The target is the bacterial protein uL29, a component of the large ribosomal subunit. The site is a mostly helical stretch where exposed hydrophobic side chains lie among charged and polar ones.

Target sequence: MSKIADFKELTIKELEARKSELRHEAFNLRIQQQGGQLEKPHLLRSIRRDAARIETVLAEKRNAAKSAK

The starting design is a helical minibinder of 77 residues: MSLEQIAEQFSGLTTVEQVRRQLADNEKVYRDMVREDIAAAGGDEERLRSLIAETIESYLNFHRVLMALLAKAKARQ

Computed backbone of the complex, before any changes:
């Protein structure tokens, strides 16, 4: 689930859970990077990109939910 | 990550000095992520509390494993 369009199909709760998972994984990869053990640095970049896409979709969904009231 | 996966990642740390260095590195990552969480919250206190809670949970999972390794390393001295 790496494209912003795939994230738009998810509910707010699903997106929040996915964001939490990515943040925990980012912590782990940063630990590996700090110790010189991160062999695939593109994984950290990919996680950061996905987190930014999720934040964009969350903002859109939260604004839409506010306007619908 | 499971605690088992974290233990495997650090399986090469056998001396007190190695484990203490890893603890210091993990604390630096923790501090850096908290700083980023503060910036990301943008003044929203509830959001900040939520972000920091997740960062603390991640840190503590690694910390528990390293403290066990530290005890083992101290027993070998």
């Amino acid at each position: 689930m790496s494209k912003i369009a795939d994230f738009k199909e998810l509910t707010i709760k699903e997106l929040e859970a996915r964001k939490s998972e990515l943040r925990h994984e980012a912590f782990n990869l940063r630990i590996q990077q700090q110790g010189g053990q991160l062999e695939k640095p593109h994984l950290l970049r990919s996680i950061r990109r996905d987190a930014a896409r999720i934040e964009t979709v969350l903002a859109e969904k939260r604004n839409a939910a506010k306007s619908a009231k | 990550m499971s605690l088992e996966q974290i233990a495997e990642q650090f399986s090469g740390l056998t001396t007190v000095e190695q484990v203490r260095r890893q603890l210091a590195d993990n604390e630096k990552v923790y501090r850096d992520m908290v700083r980023e969480d503060i910036a990301a919250a943008g003044g929203d206190e509830e959001r900040l509390r939520s972000l920091i809670a997740e960062t603390i949970e991640s840190y503590l999972n690694f910390h528990r494993v390293l403290m066990a390794l530290l005890a083992k390393a101290k027993a070998r001295q």

At the outset, the binder's second and third helices cover target F27 and I31, while its acidic side chains pair with target R23 and R30. Each candidate is built from the best design so far, called the parent, and compared with it. All structures and effects on binding are computed, not measured.

The first candidate combines V29->A, E36->I and D37->N in helix 2, and computed binding goes down sharply. In the parent, V29 nestles among target F27, R30, I31 and Q34, while E36 and D37 form salt bridges with target R30 and R23, respectively. The candidate cannot be placed reliably on the target. Lost packing, lost charge pairing or both could be responsible.

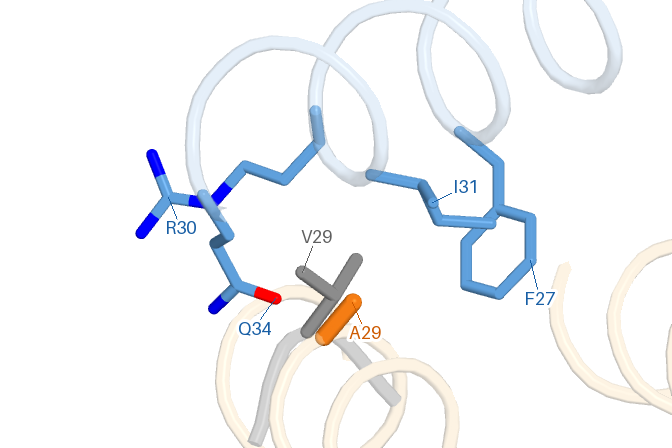
V29->A beside target F27, R30, I31 and Q34, with the old side chain gray, the new one orange and the target's residues blue. In every panel, a dashed line is a polar contact in that particular model; only those that persist from model to model count as bonds in the text.

Together, M33->A, T55->F and F62->T are predicted to be strongly deleterious. In helix 2, alanine keeps methionine's contact with target F27 but not with R30. In helix 3, position 55 trades a hydrogen bond to target R23 for packing against F27, and position 62, which covered target F27, N28 and I31, now only grazes I31. The added ring apparently cannot offset these losses.

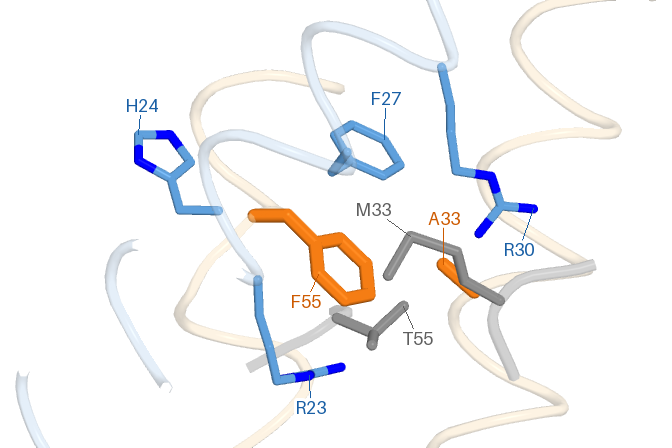
M33->A and T55->F with target R23, H24, F27 and R30.

Y30->V, in helix 2, is predicted to be neutral. Valine rests against target F27 just as tyrosine does, suggesting that this contact needs no aromatic ring. The parent is retained.

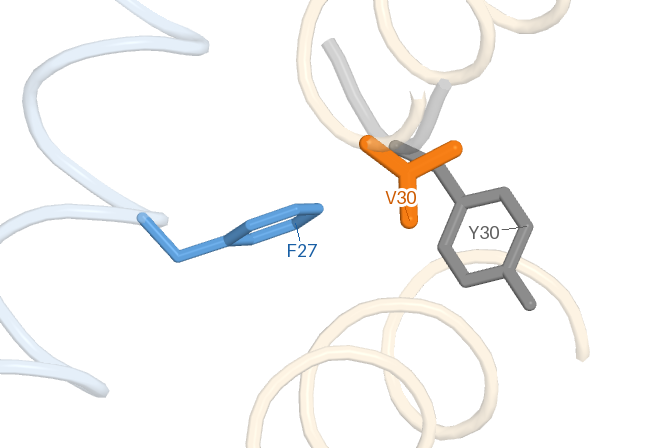
Y30->V next to target F27.

With V29->M, the candidate scores far below the parent. Valine's seat among target F27, R30, I31 and Q34 gives way to an uncertain binding arrangement. Methionine is also hydrophobic, but longer and more flexible, so shape probably matters here.

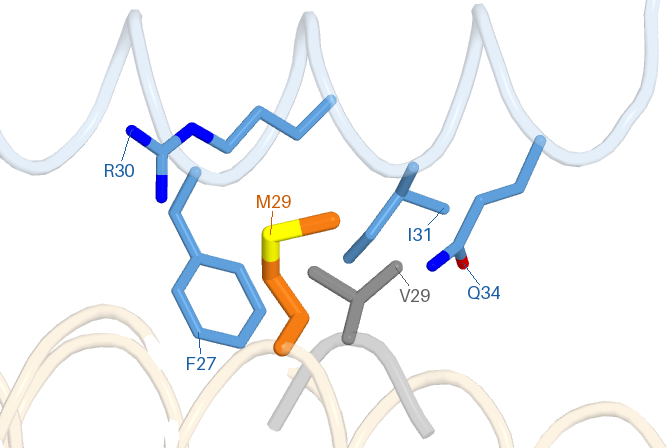
V29->M amid target F27, R30, I31 and Q34.

The helix 2 pair D32->N and M33->H is predicted to be harmful. Position 32 loses a marginal contact with target R30, while histidine meets target F27 and R30 as methionine does. Removing a negative charge near the arginine may contribute, but the contacts change too little to settle the cause.

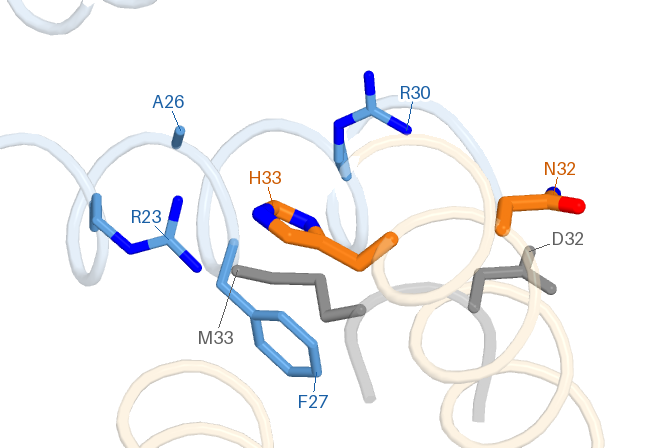
M33->H and D32->N near target R23, A26, F27 and R30.

With K28->R, D32->Y and S58->V, computed binding holds about level. Position 28 still only brushes target Q34, and the new tyrosine leans on target R30. In helix 3, valine gives up serine's hydrogen bond to target H24 and packs against R23, H24 and F27. Elsewhere, binder N61 gains a hydrogen bond to target H24, while binder Y30, M33 and L51 lose some packing. Gains and losses seem to cancel, and the parent stays.

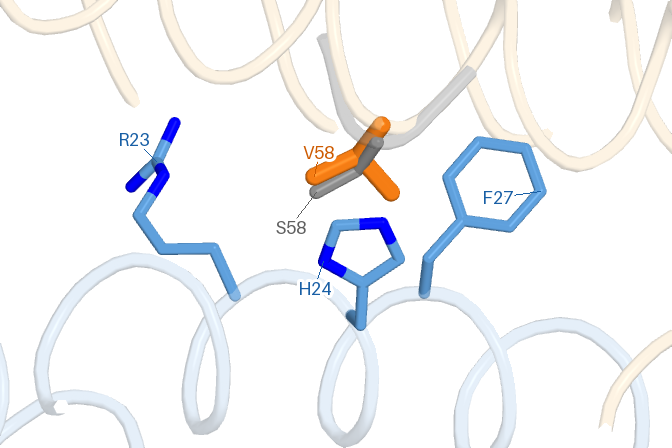
S58->V with target R23, H24 and F27, the old binder overlaid on the new pose.

Q9->L, in helix 1, sends computed binding down. Glutamine lightly touches target N28, I31, Q32 and Q37, whereas leucine settles against Q32 alone. A purely hydrophobic side chain may be a poor match for this amide-rich patch.

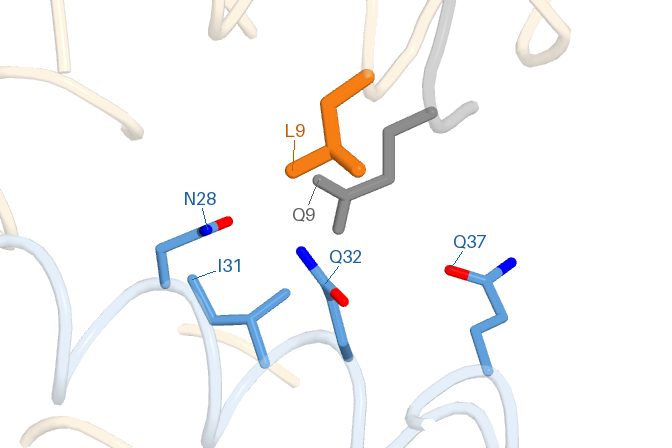
Q9->L facing target N28, I31, Q32 and Q37.

Back in helix 2, V29->L is predicted to be strongly deleterious. The parent's valine is tucked against target F27, R30, I31 and Q34, but with leucine the binder has no reliable position on the target. Leucine is just one carbon larger and branches farther from the backbone, which suggests that this spot has little room for a longer side chain.

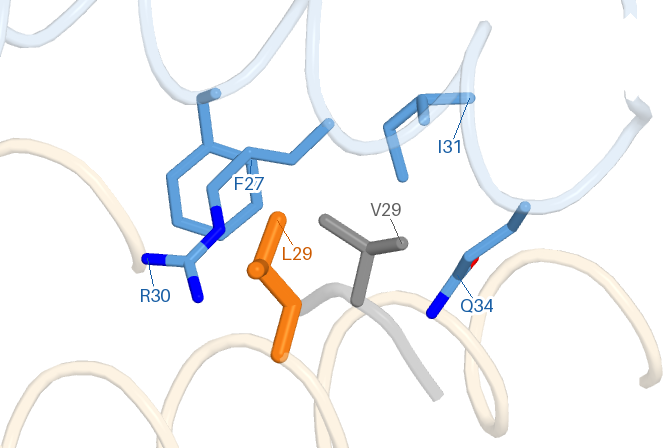
V29->L amid target F27, R30, I31 and Q34.

The replacement Q22->H is predicted to be beneficial. This helix 2 residue shifts its faint contact from target I31 to the loop residue Q37, and binder K28 now rests on target Q34. Such small differences explain little, though they may reflect better seating at this end of the site. This candidate becomes the parent.

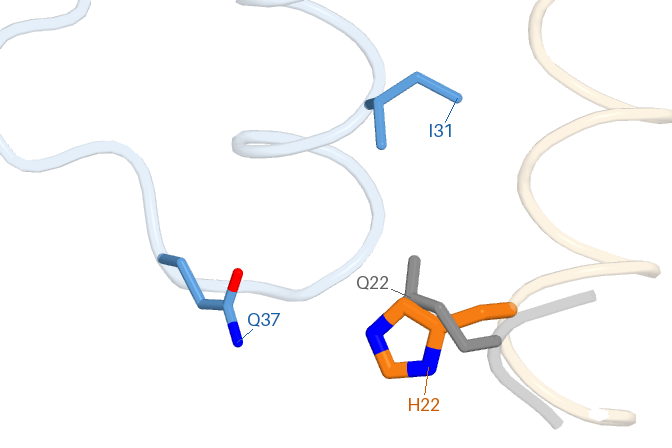
Q22->H with target I31 and Q37.

A candidate carrying V29->F and E36->D scores far below the new parent. There, V29 fits among target F27, R30, I31 and Q34, and E36 pairs with target R30 and R48. After the replacements, no dependable complex emerges. Aspartate keeps the charge with less reach, but the earlier results at position 29 make the bulky ring the likelier cause.

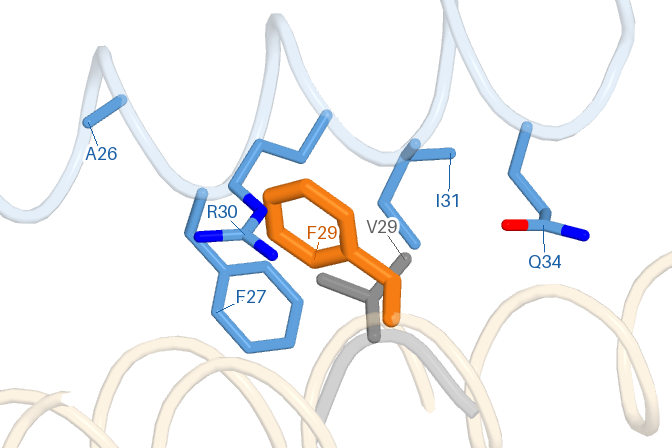
V29->F among target A26, F27, R30, I31 and Q34, the candidate overlaid on the parent's pose.

R21->K, D25->A and Y59->H are jointly predicted to be helpful. In helix 2, lysine reaches target G35, where arginine had no stable contact, and alanine keeps aspartate's packing against target Q34. In helix 3, histidine takes over tyrosine's contact with target F27. Binder H22 also gains contact with target G35, although binder E57 leaves target H24. Because glycine has no side chain, it allows a close approach, which may be the advantage here. No single replacement can be credited, and all three are carried forward.

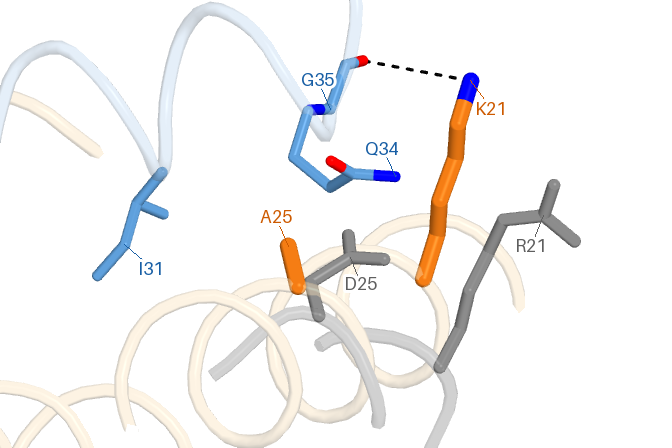
D25->A and R21->K beside target I31, Q34 and G35.

With Q9->T and F62->H, computed binding goes up. Glutamine, which in this parent hydrogen-bonds to target N28 and Q32, becomes a threonine that packs against both and makes a backbone hydrogen bond with target Q37. Histidine preserves the phenylalanine's contacts with target F27, N28 and I31 and adds a hydrogen bond to N28. Binder F10 also closes on target I31 and Q32, and binder E57 returns to target H24. Side chains that are polar yet pack well plausibly suit this mixed surface, though their separate shares are unknown. Both join the parent.

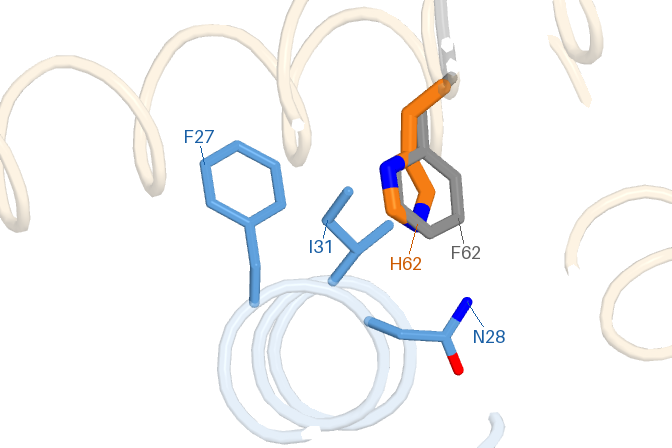
F62->H against target F27, N28 and I31.

Y30->H is predicted to be harmless, but brings no gain and is not kept. Histidine touches target F27, as tyrosine and valine do, which again suggests a tolerant position.

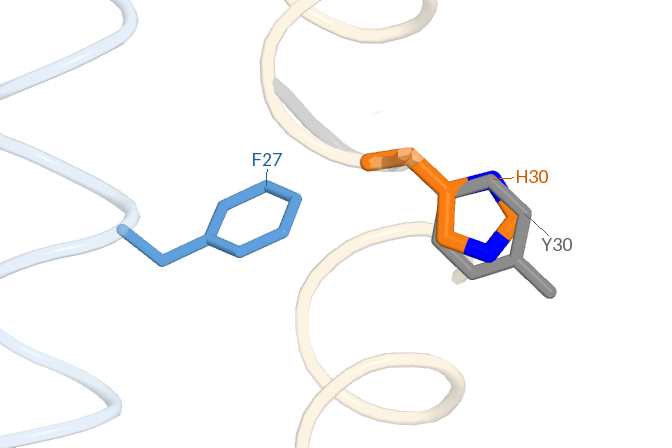
Y30->H next to target F27.

Pairing I6->H with V29->Y is predicted to be very harmful. In the parent, I6 of helix 1 only skims target N28, while V29 is lodged against target F27, R30 and I31. The candidate's placement is unreliable. Crowding by tyrosine would fit the other large side chains tried at position 29, although an effect of the histidine cannot be excluded.

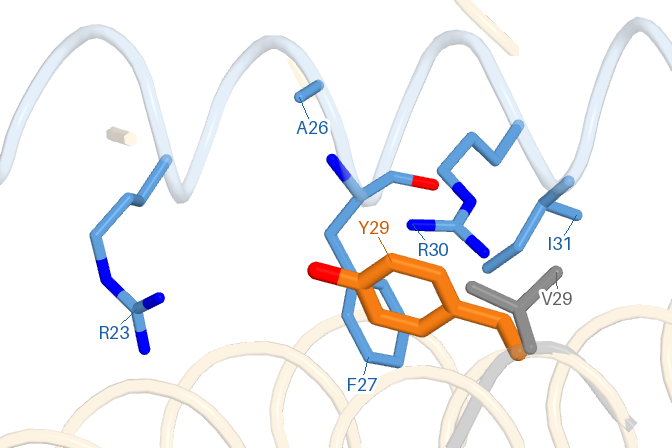
V29->Y among target R23, A26, F27, R30 and I31, the candidate overlaid on the parent's pose.

The helix 3 set E54->N, T55->I and E57->L scores about even with the parent. Asparagine loses glutamate's salt bridge to target R23 but hydrogen-bonds to target S20, R23 and H24. Isoleucine exchanges threonine's hydrogen bond to R23 for packing and stays against target F27, while leucine lies on H24 as glutamate does. The new contacts seem to stand in for the old, and the parent is unchanged.

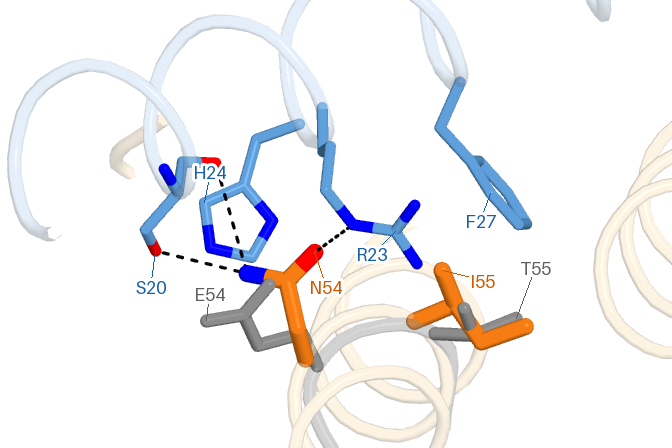
E54->N and T55->I with target S20, R23, H24 and F27.

For M33->N, the predicted effect is neutral. Methionine lies against target R23 and F27, whereas asparagine keeps F27 and hydrogen-bonds to target R30. Binder T55 meanwhile loses touch with target F27. The polar contact may compensate for the reduced packing, and the replacement is not adopted.

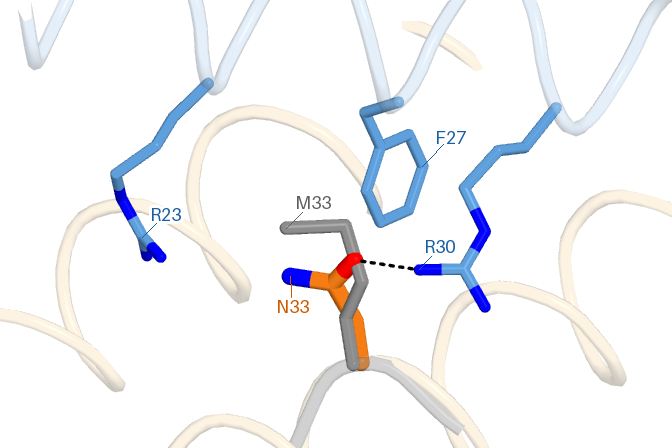
M33->N near target R23, F27 and R30.

The best design overall carries Q9->T, R21->K, Q22->H, D25->A, Y59->H and F62->H. Its predicted binding is far above that of the start, and its interface is modelled with confidence.

Final sequence: MSLEQIAETFSGLTTVEQVRKHLAANEKVYRDMVREDIAAAGGDEERLRSLIAETIESHLNHHRVLMALLAKAKARQ

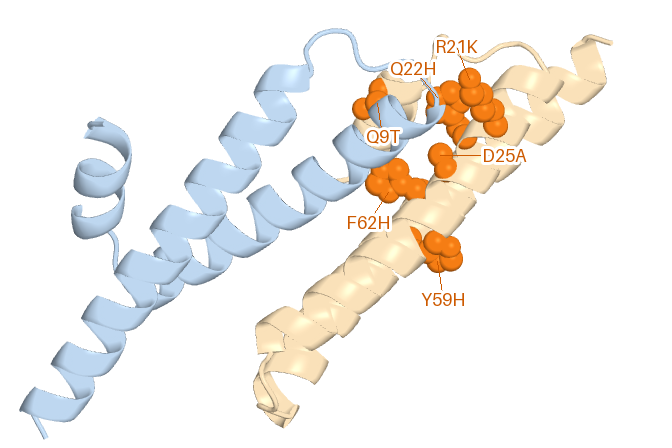
The final complex, with the target pale blue, the binder pale orange and the side chains that differ from the start as orange spheres.

The predictions favor a binder that covers target F27 and I31, with valine at binder position 29 at the center. Avoid longer or bulkier residues there: methionine and leucine are each predicted to be strongly deleterious alone, as are the combinations containing phenylalanine or tyrosine. The combination containing the smaller alanine fares as badly. Neighboring positions are more forgiving, since 30 accepts tyrosine, valine or histidine and 33 accepts methionine or asparagine, although alanine and histidine at 33 appear only in unfavorable combinations.

Around this center, the favored designs keep acidic residues at binder 36 and 37, opposite target R30 and R23, though neither is tested alone. Positions 54, 55, 57 and 58 tolerate some exchange among salt bridges, hydrogen bonds and packing. Toward target N28, Q32, G35 and Q37, the predictions prefer polar side chains that can also pack: histidine at binder 22, threonine at 9 together with histidine at 62, and lysine at 21 in company with alanine at 25 and histidine at 59. Leucine at 9 is disfavored, and keeping a ring at 62 appears safer than shrinking it.